# Editing an antibody against a DUF370 protein

The target was a DUF370 domain-containing protein from Chloroflexota, possibly a single domain of it.

Target: MDQLWLGYDGLTVRYADVAVILHYHPSLDARIIRAYGRVPTNVRTIVVTGEGVYLPSSWSIDHLRQRLRYWRGARA

Starting antibody Fv: VH: QVQLKQSGPGLVQPGGSLSITCTVSGFSLTDYGVHWVRQSPGKGLEWLGVIWSNGKTDYNTPFTSRLSINKDNSKSQVFFKMNSLQSNDTAIYYCARLSELGEGPLEYWGQGTLVTVSA VL: DIQMTQSPVILSVSPGERVSFSCRASQSISTALHWYQQRTNGSPRLLIKYASTLESGIPSRFSGSGSGTDFTLSINSVESEDIADYYCQQGSSPLVTFGAGTKLELK

Modelled complex:
């Protein structure tokens, strides 16, 4: 499976499509709403795709970075 | 209050198909996805897939070619179908829902459906 | 994918004893580890979420600890109703992975 679940219902992203991982900041709410339709509760992290879509995640930034490192290492 | 009820046990011949209906109450299928897990002596608890609230599906890699999950939101029903069953597919099949907020743990479980694939 | 290894396979204890269940992940999962109880003929029942948070309605004799790769479920004084199989689960991706389980039995 090459998809990363972001912790909200239906919100997965392909590992290959992840470009940047950011800490959540309220200044990003408009981008989150554009992508997901609302700002869900307990957002901790923002995943930015190669196409510039800002997706919210309930997981910590360290957790998501570890998942990416594992996926990249398994492919190398 | 949150309940998931599954259709009864099944006997399937090798190569046959399995269909299970999970009927939910206490929540809406437009708010929560439904996950499927099976339990067998050989592989224990094994996650099979999910149908999300928006209708998108994700399947565990070994099952992608033979698993289909669909739903009817207005009837509060989720339909699990798996094809090409063999003896090692004998298991108890569960539908389940995540805790509140849709995070991590599978908190609410159906009663299970025993599926036996006779040799 | 993340492999979950539980040990031991079987724990045999007397009532009132403290018991611990081990779960090890093949790579760090931070605290994204959940524990379940399953009694004979029952469905899995969530006990502990996120390594250490006790689910509502679960007796306080249950506790969880750990982070990274090594996790422990403990019962500080085993009761007869605790006879069951215990499973750990990681849930950080659509792919949910369970351990093989530990059976708790009374002597």

All structures and binding outcomes here were computed, and none was measured. H: and L: mark the antibody's heavy and light chains, numbered sequentially; unprefixed residues belong to the target.

## The site

The heavy chain initially covered strand residues W5 and T12 and the intervening loop, including D9 and G10. The light chain reached M1, W5, W59 and the helix bearing H63, Q66, R67 and Y70. Each candidate was made from the current lead, at first the starting design, and compared with it.

## H:G33D + H:G104Y

In this variant, the predicted interaction was weakened. The backbone of H:G33 had hydrogen-bonded to D9, and H:G104 had grazed W5. No reliable pose emerged. Aspartate might have repelled D9, or tyrosine might have lacked room.

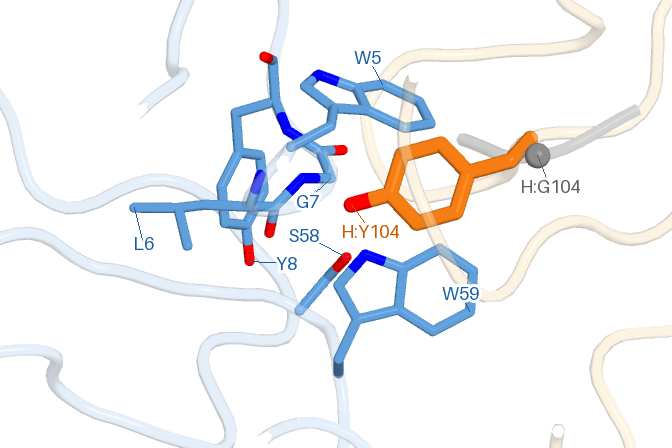
H:G104Y overlaid on the earlier pose near W5, G7 and W59, with the old side chain gray, the new orange and target residues blue. In every panel, a dashed line is a polar contact in that particular model; the text follows the consensus of the predictions, so the two can differ.

## H:S53A + H:E103L

This pair was flagged as probably looser in the model. H:S53 had bonded to D9 through both backbone and side chain, while H:E103 had brushed W5, G7, N42 and S58. The candidate could not be placed confidently. Losing the serine hydroxyl was a plausible cause, though not isolated.

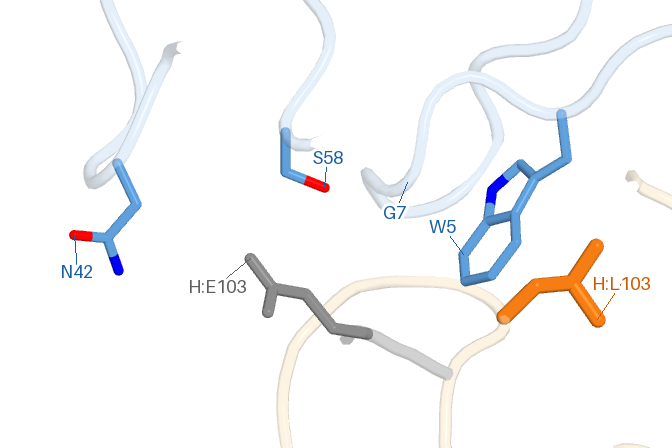
H:E103L overlaid on the earlier pose beside W5, G7, N42 and S58.

## L:S30Y

L:S30Y loosened the predicted grip. The CDR-L1 serine had only skimmed H63, and tyrosine yielded no dependable pose. So light a contact did not explain the loss.

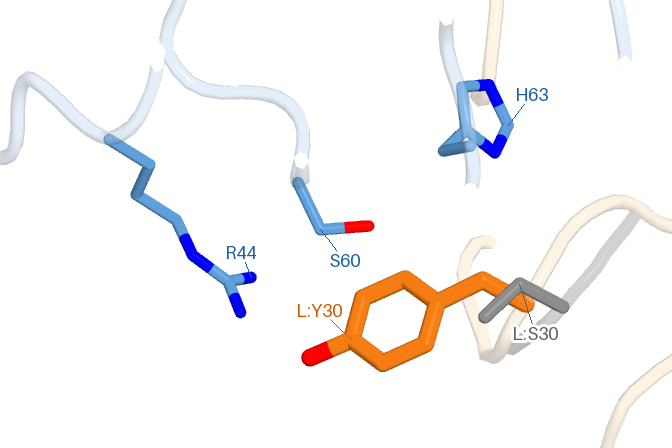
L:S30Y overlaid on the earlier pose near R44, S60 and H63.

## H:S53R + L:S28N

When these edits were modeled, the complex was destabilized and its pose became uncertain. Both serines had made hydrogen bonds, H:S53 to D9 and L:S28 to Q66. Arginine could in principle pair with D9, but its length may have been unsuitable.

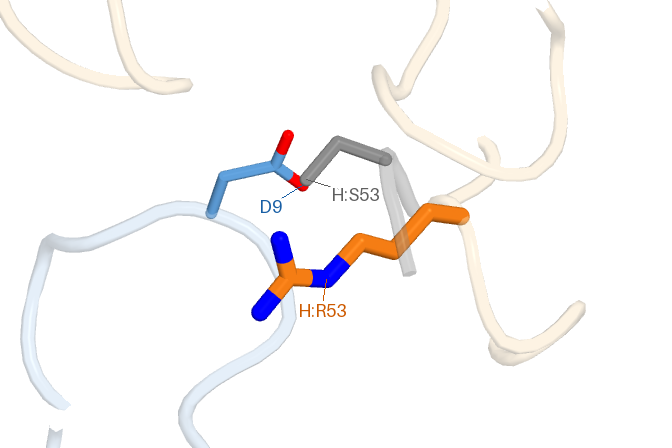
H:S53R beside D9.

## H:K56N

The predicted effect of H:K56N on binding was negative. This CDR-H2 lysine had hydrogen-bonded to T12. The shorter asparagine perhaps could not reach, although no trustworthy pose was available to check.

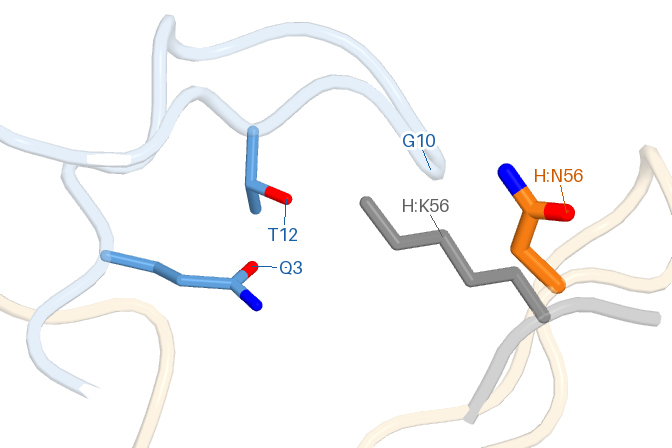
H:K56N near Q3, G10 and T12.

## H:G104D + L:S92D

With these aspartates, the computed interaction was weakened, leaving no clear pose. H:G104 had lain at the edge of W5, and L:S92 against H63. Partly burying either new charge could have been costly.

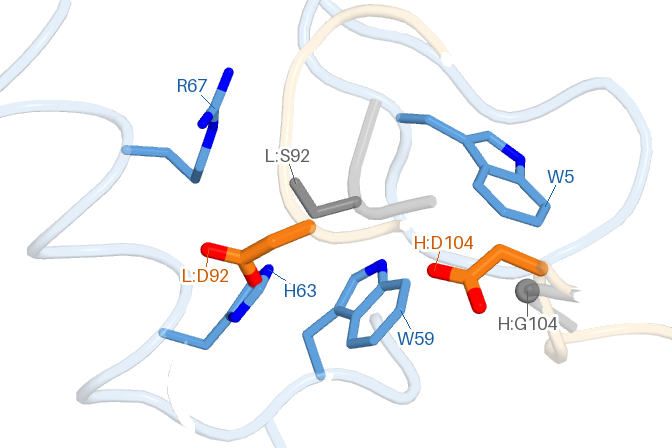
L:S92D and H:G104D overlaid on the earlier pose near W5, W59, H63 and R67.

## H:S53V

H:S53V was predicted to bind more loosely, and its placement was unresolved. Valine cannot supply serine's side-chain hydrogen bond to D9. As a lone edit, it suggested that the hydroxyl, the small size or both mattered.

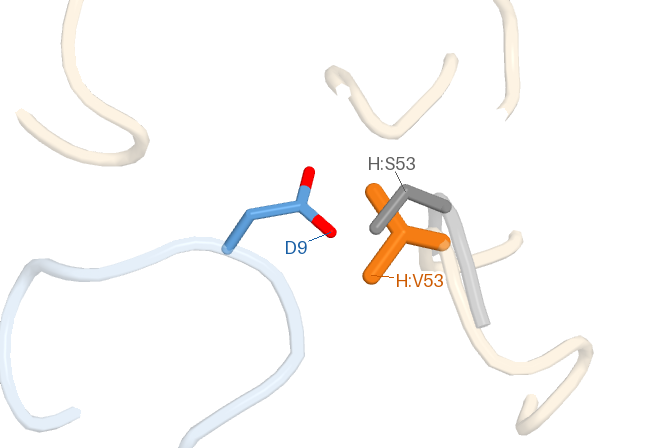
H:S53V overlaid on the earlier pose beside D9.

## H:E103F

Phenylalanine at this CDR-H3 position loosened the modeled grip. Glutamate's glancing contacts around W5 and G7 gave way to an uncertain pose. A rigid, nonpolar ring apparently fitted poorly, despite the nearby tryptophan.

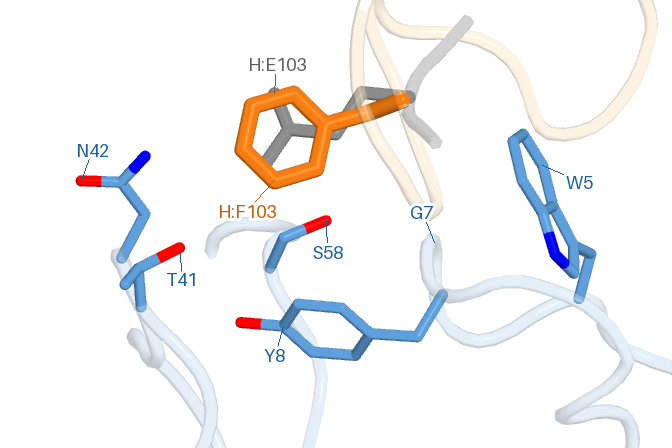
H:E103F among W5, G7, N42 and S58.

## H:G104R + L:S28V

Modeling this pair gave a destabilized complex with no convincing pose. Arginine added bulk near W5, and valine removed the hydroxyl that had bonded to Q66. Either could have been responsible.

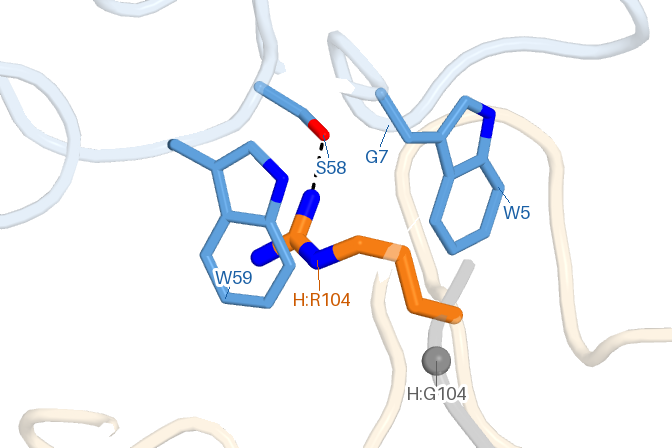
H:G104R near W5, G7, S58 and W59.

## H:S53I

The computed effect of H:S53I was negative, again without a reliable pose. Like valine, isoleucine offered branched hydrocarbon where the carboxylate of D9 had found a hydrogen-bond donor.

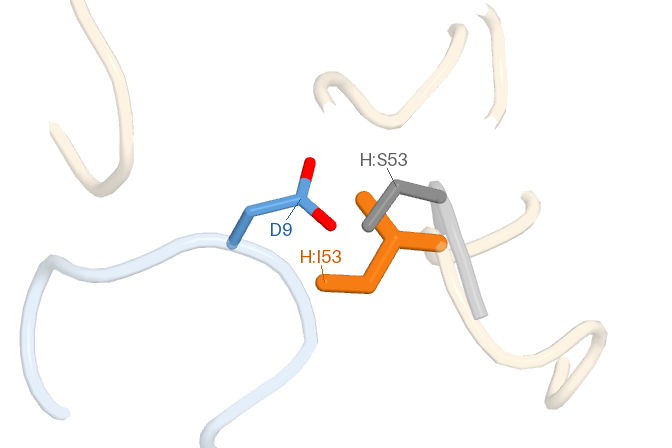
H:S53I overlaid on the earlier pose beside D9.

## H:S53Y + L:L95V

In this variant, predicted binding was weakened and no pose was secure. Tyrosine kept a hydroxyl but held it much farther out than the serine that had bonded to D9. Valine also shortened a CDR-L3 side chain that had rested on M1, so the cause was ambiguous.

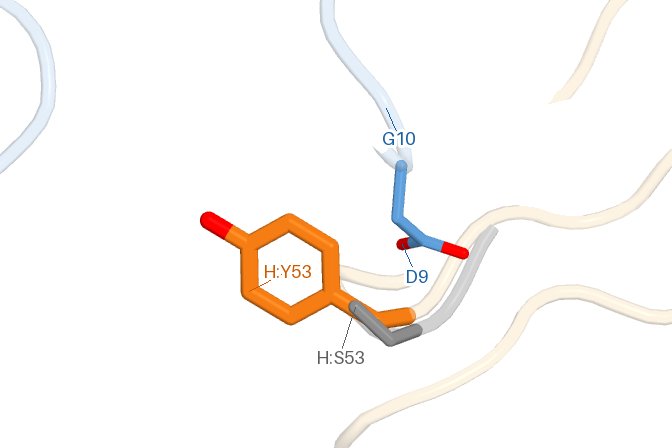
H:S53Y overlaid on the earlier pose near D9 and G10.

## H:E103Q

H:E103Q was flagged as probably tighter in the model and became the current lead. Glutamine only brushed G7 and S58, losing glutamate's faint contacts with W5 and N42, so contacts did not explain the gain. Removing the charge while keeping a polar group of similar size may have suited this largely uncharged patch.

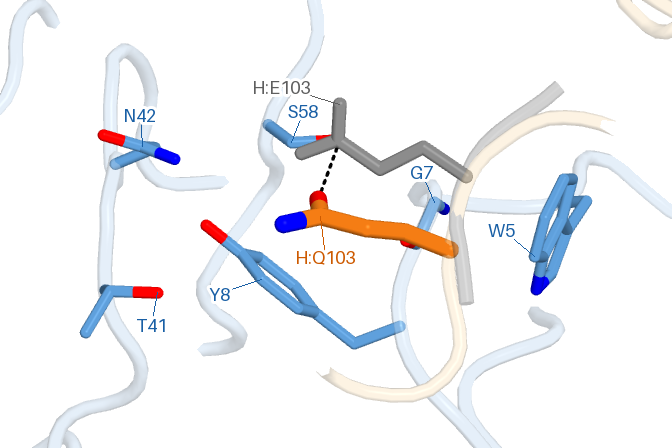
H:E103Q among W5, G7, N42 and S58.

## H:L98P + L:S30Y

These edits tightened the predicted grip, and both were carried forward. The pose shifted. H:L98 had leaned on W5, whereas proline made no steady contact. L:S30 had lacked a stable partner, but L:Y30 spread across H63, Q66, R67 and Y70.

H:N54 now packed against D9, and H:L101 met N42 through packing and a backbone hydrogen bond. The H:G33–D9 and H:K56–T12 bonds were lost, as was L:Q27's contact with Y70.

L:S30Y alone had fared worse in the starting design. Proline's restraint on CDR-H3, the inherited H:Q103 or both may have enabled a pose that accommodated the ring.

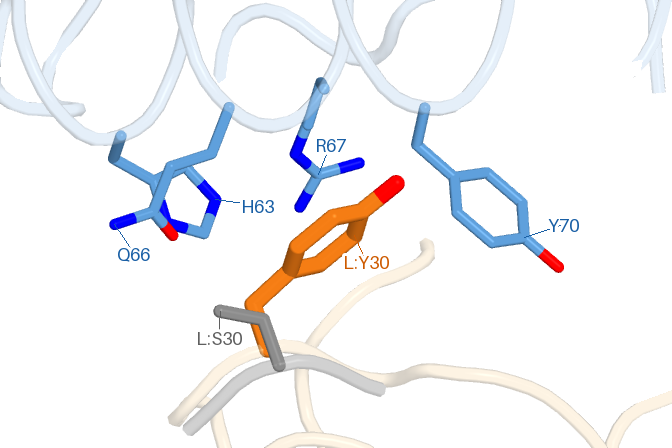
L:S30Y beside H63, Q66, R67 and Y70, with the old binder overlaid on the new pose.

## H:D58N + L:V96A

When this pair was modeled, the complex was stabilized, making it the current lead. H:D58 had grazed G10; neither asparagine nor either residue at L:96 held a steady target contact.

Elsewhere, backbone hydrogen bonds formed from H:N54 to D9 and from L:S28 to R67, and L:Q27 regained Y70. L:Y30 lost R67 and Y70, and L:S92 lost a backbone bond to R67. The benefit was presumably indirect, perhaps from less negative charge near the D9 loop or altered loop packing.

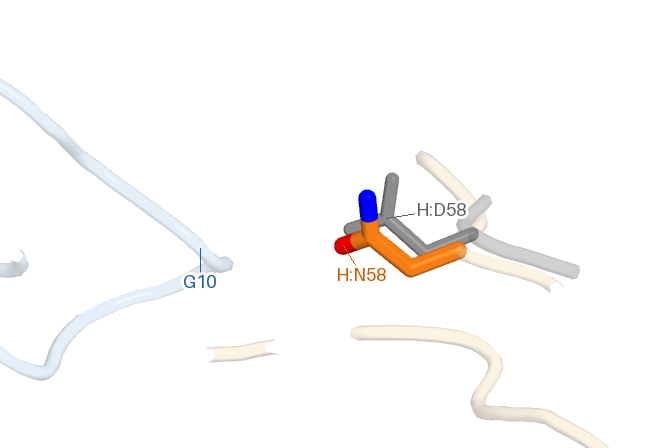
H:D58N near G10.

## H:W52E + L:S28K

The predicted effect on binding was strongly negative, and no credible pose remained. H:W52 had covered W5, D9 and G10, while L:S28 had touched Y70 and bonded to R67 through its backbone. Glutamate removed a broad aromatic surface and put acid near D9; lysine put positive charge near R67. Either could have hurt.

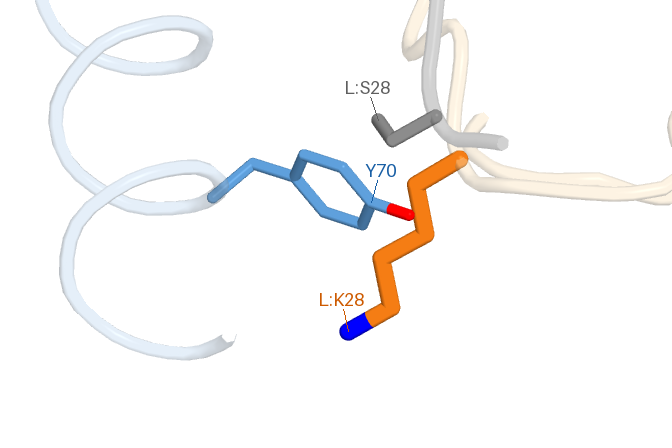
L:S28K overlaid on the earlier pose beside Y70.

## H:Q103K + L:P94R

In this variant, the modeled interaction was weakened. By now H:Q103 packed against W5, G7 and W59, with a backbone-to-backbone hydrogen bond to G7. Lysine kept the packing and added S58, but lost that bond. Arginine retained L:P94's contacts with W5 and G10 and added T12.

L:Y50 gained W59 and L:S92 bonded to R67, but the H:E100–R44 salt bridge and the H:N54–D9 and H:L101–N42 backbone bonds disappeared. The added contacts apparently did not repay these polar losses.

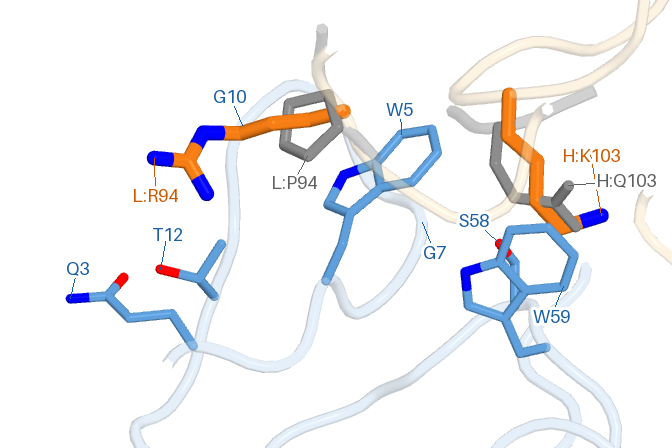
H:Q103K and L:P94R near W5, G7, G10, T12, S58 and W59.

## H:Q103L + L:S93M

This pair was predicted to bind far more loosely, with no dependable pose. Leucine replaced the polar glutamine nestled against W5, G7 and W59, and methionine enlarged a residue that had just skimmed W5. The result echoed earlier hydrophobic edits at H:103, though methionine might have contributed.

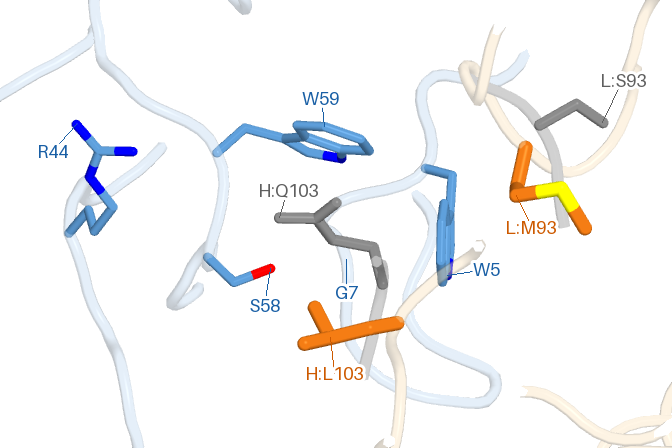
H:Q103L and L:S93M near W5, G7, R44, S58 and W59.

## L:E55V

L:E55V left the predicted grip about as it was and was not kept. Neither side chain at this CDR-L2 position steadily touched the target, consistent with a neutral result.

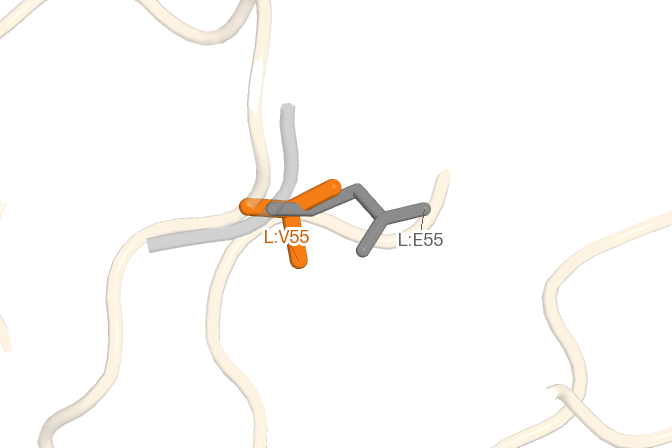
L:E55V, with no target residue close enough to draw.

## The resulting design

The best design carried H:D58N + H:L98P + H:E103Q + L:S30Y + L:V96A. Its predicted binding was far better than the start's, with moderate confidence in the interface.

Final sequence: VH: QVQLKQSGPGLVQPGGSLSITCTVSGFSLTDYGVHWVRQSPGKGLEWLGVIWSNGKTNYNTPFTSRLSINKDNSKSQVFFKMNSLQSNDTAIYYCARPSELGQGPLEYWGQGTLVTVSA VL: DIQMTQSPVILSVSPGERVSFSCRASQSIYTALHWYQQRTNGSPRLLIKYASTLESGIPSRFSGSGSGTDFTLSINSVESEDIADYYCQQGSSPLATFGAGTKLELK

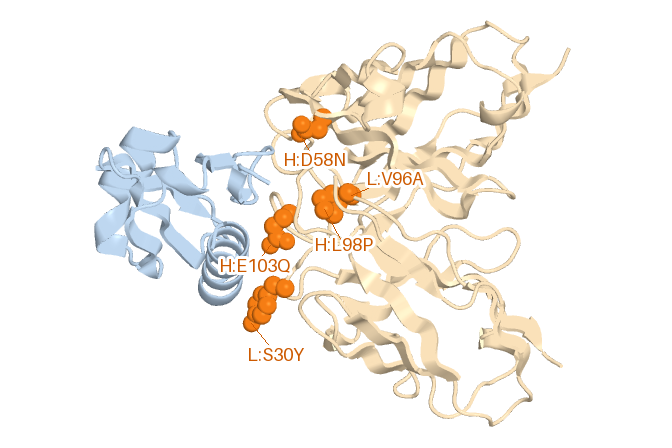
The whole final complex, with the target pale blue, the binder pale orange and changed side chains as orange spheres.

## What the target wanted

Around W5 and the D9 loop, the predictions favored aromatic H:W52, small, hydrogen-bonding H:S53 and neutral, polar H:Q103. L:P94 added compact packing, H:N54 and H:L101 supplied backbone bonds to D9 and N42, and acidic H:E100 paired with R44.

Along the helix, they favored aromatic L:Y30 against D62, H63 and Q66, but only alongside the heavy-chain changes. L:Q27 and small L:S28 met Y70, and L:A32 rested on W59.

The clearest things to avoid were branched hydrophobic residues at H:53, phenylalanine or glutamate at H:103 and, in the starting pose, asparagine at H:56. Replacing H:G104, H:W52 or L:S28 was also disfavored, although those edits were only tested in pairs.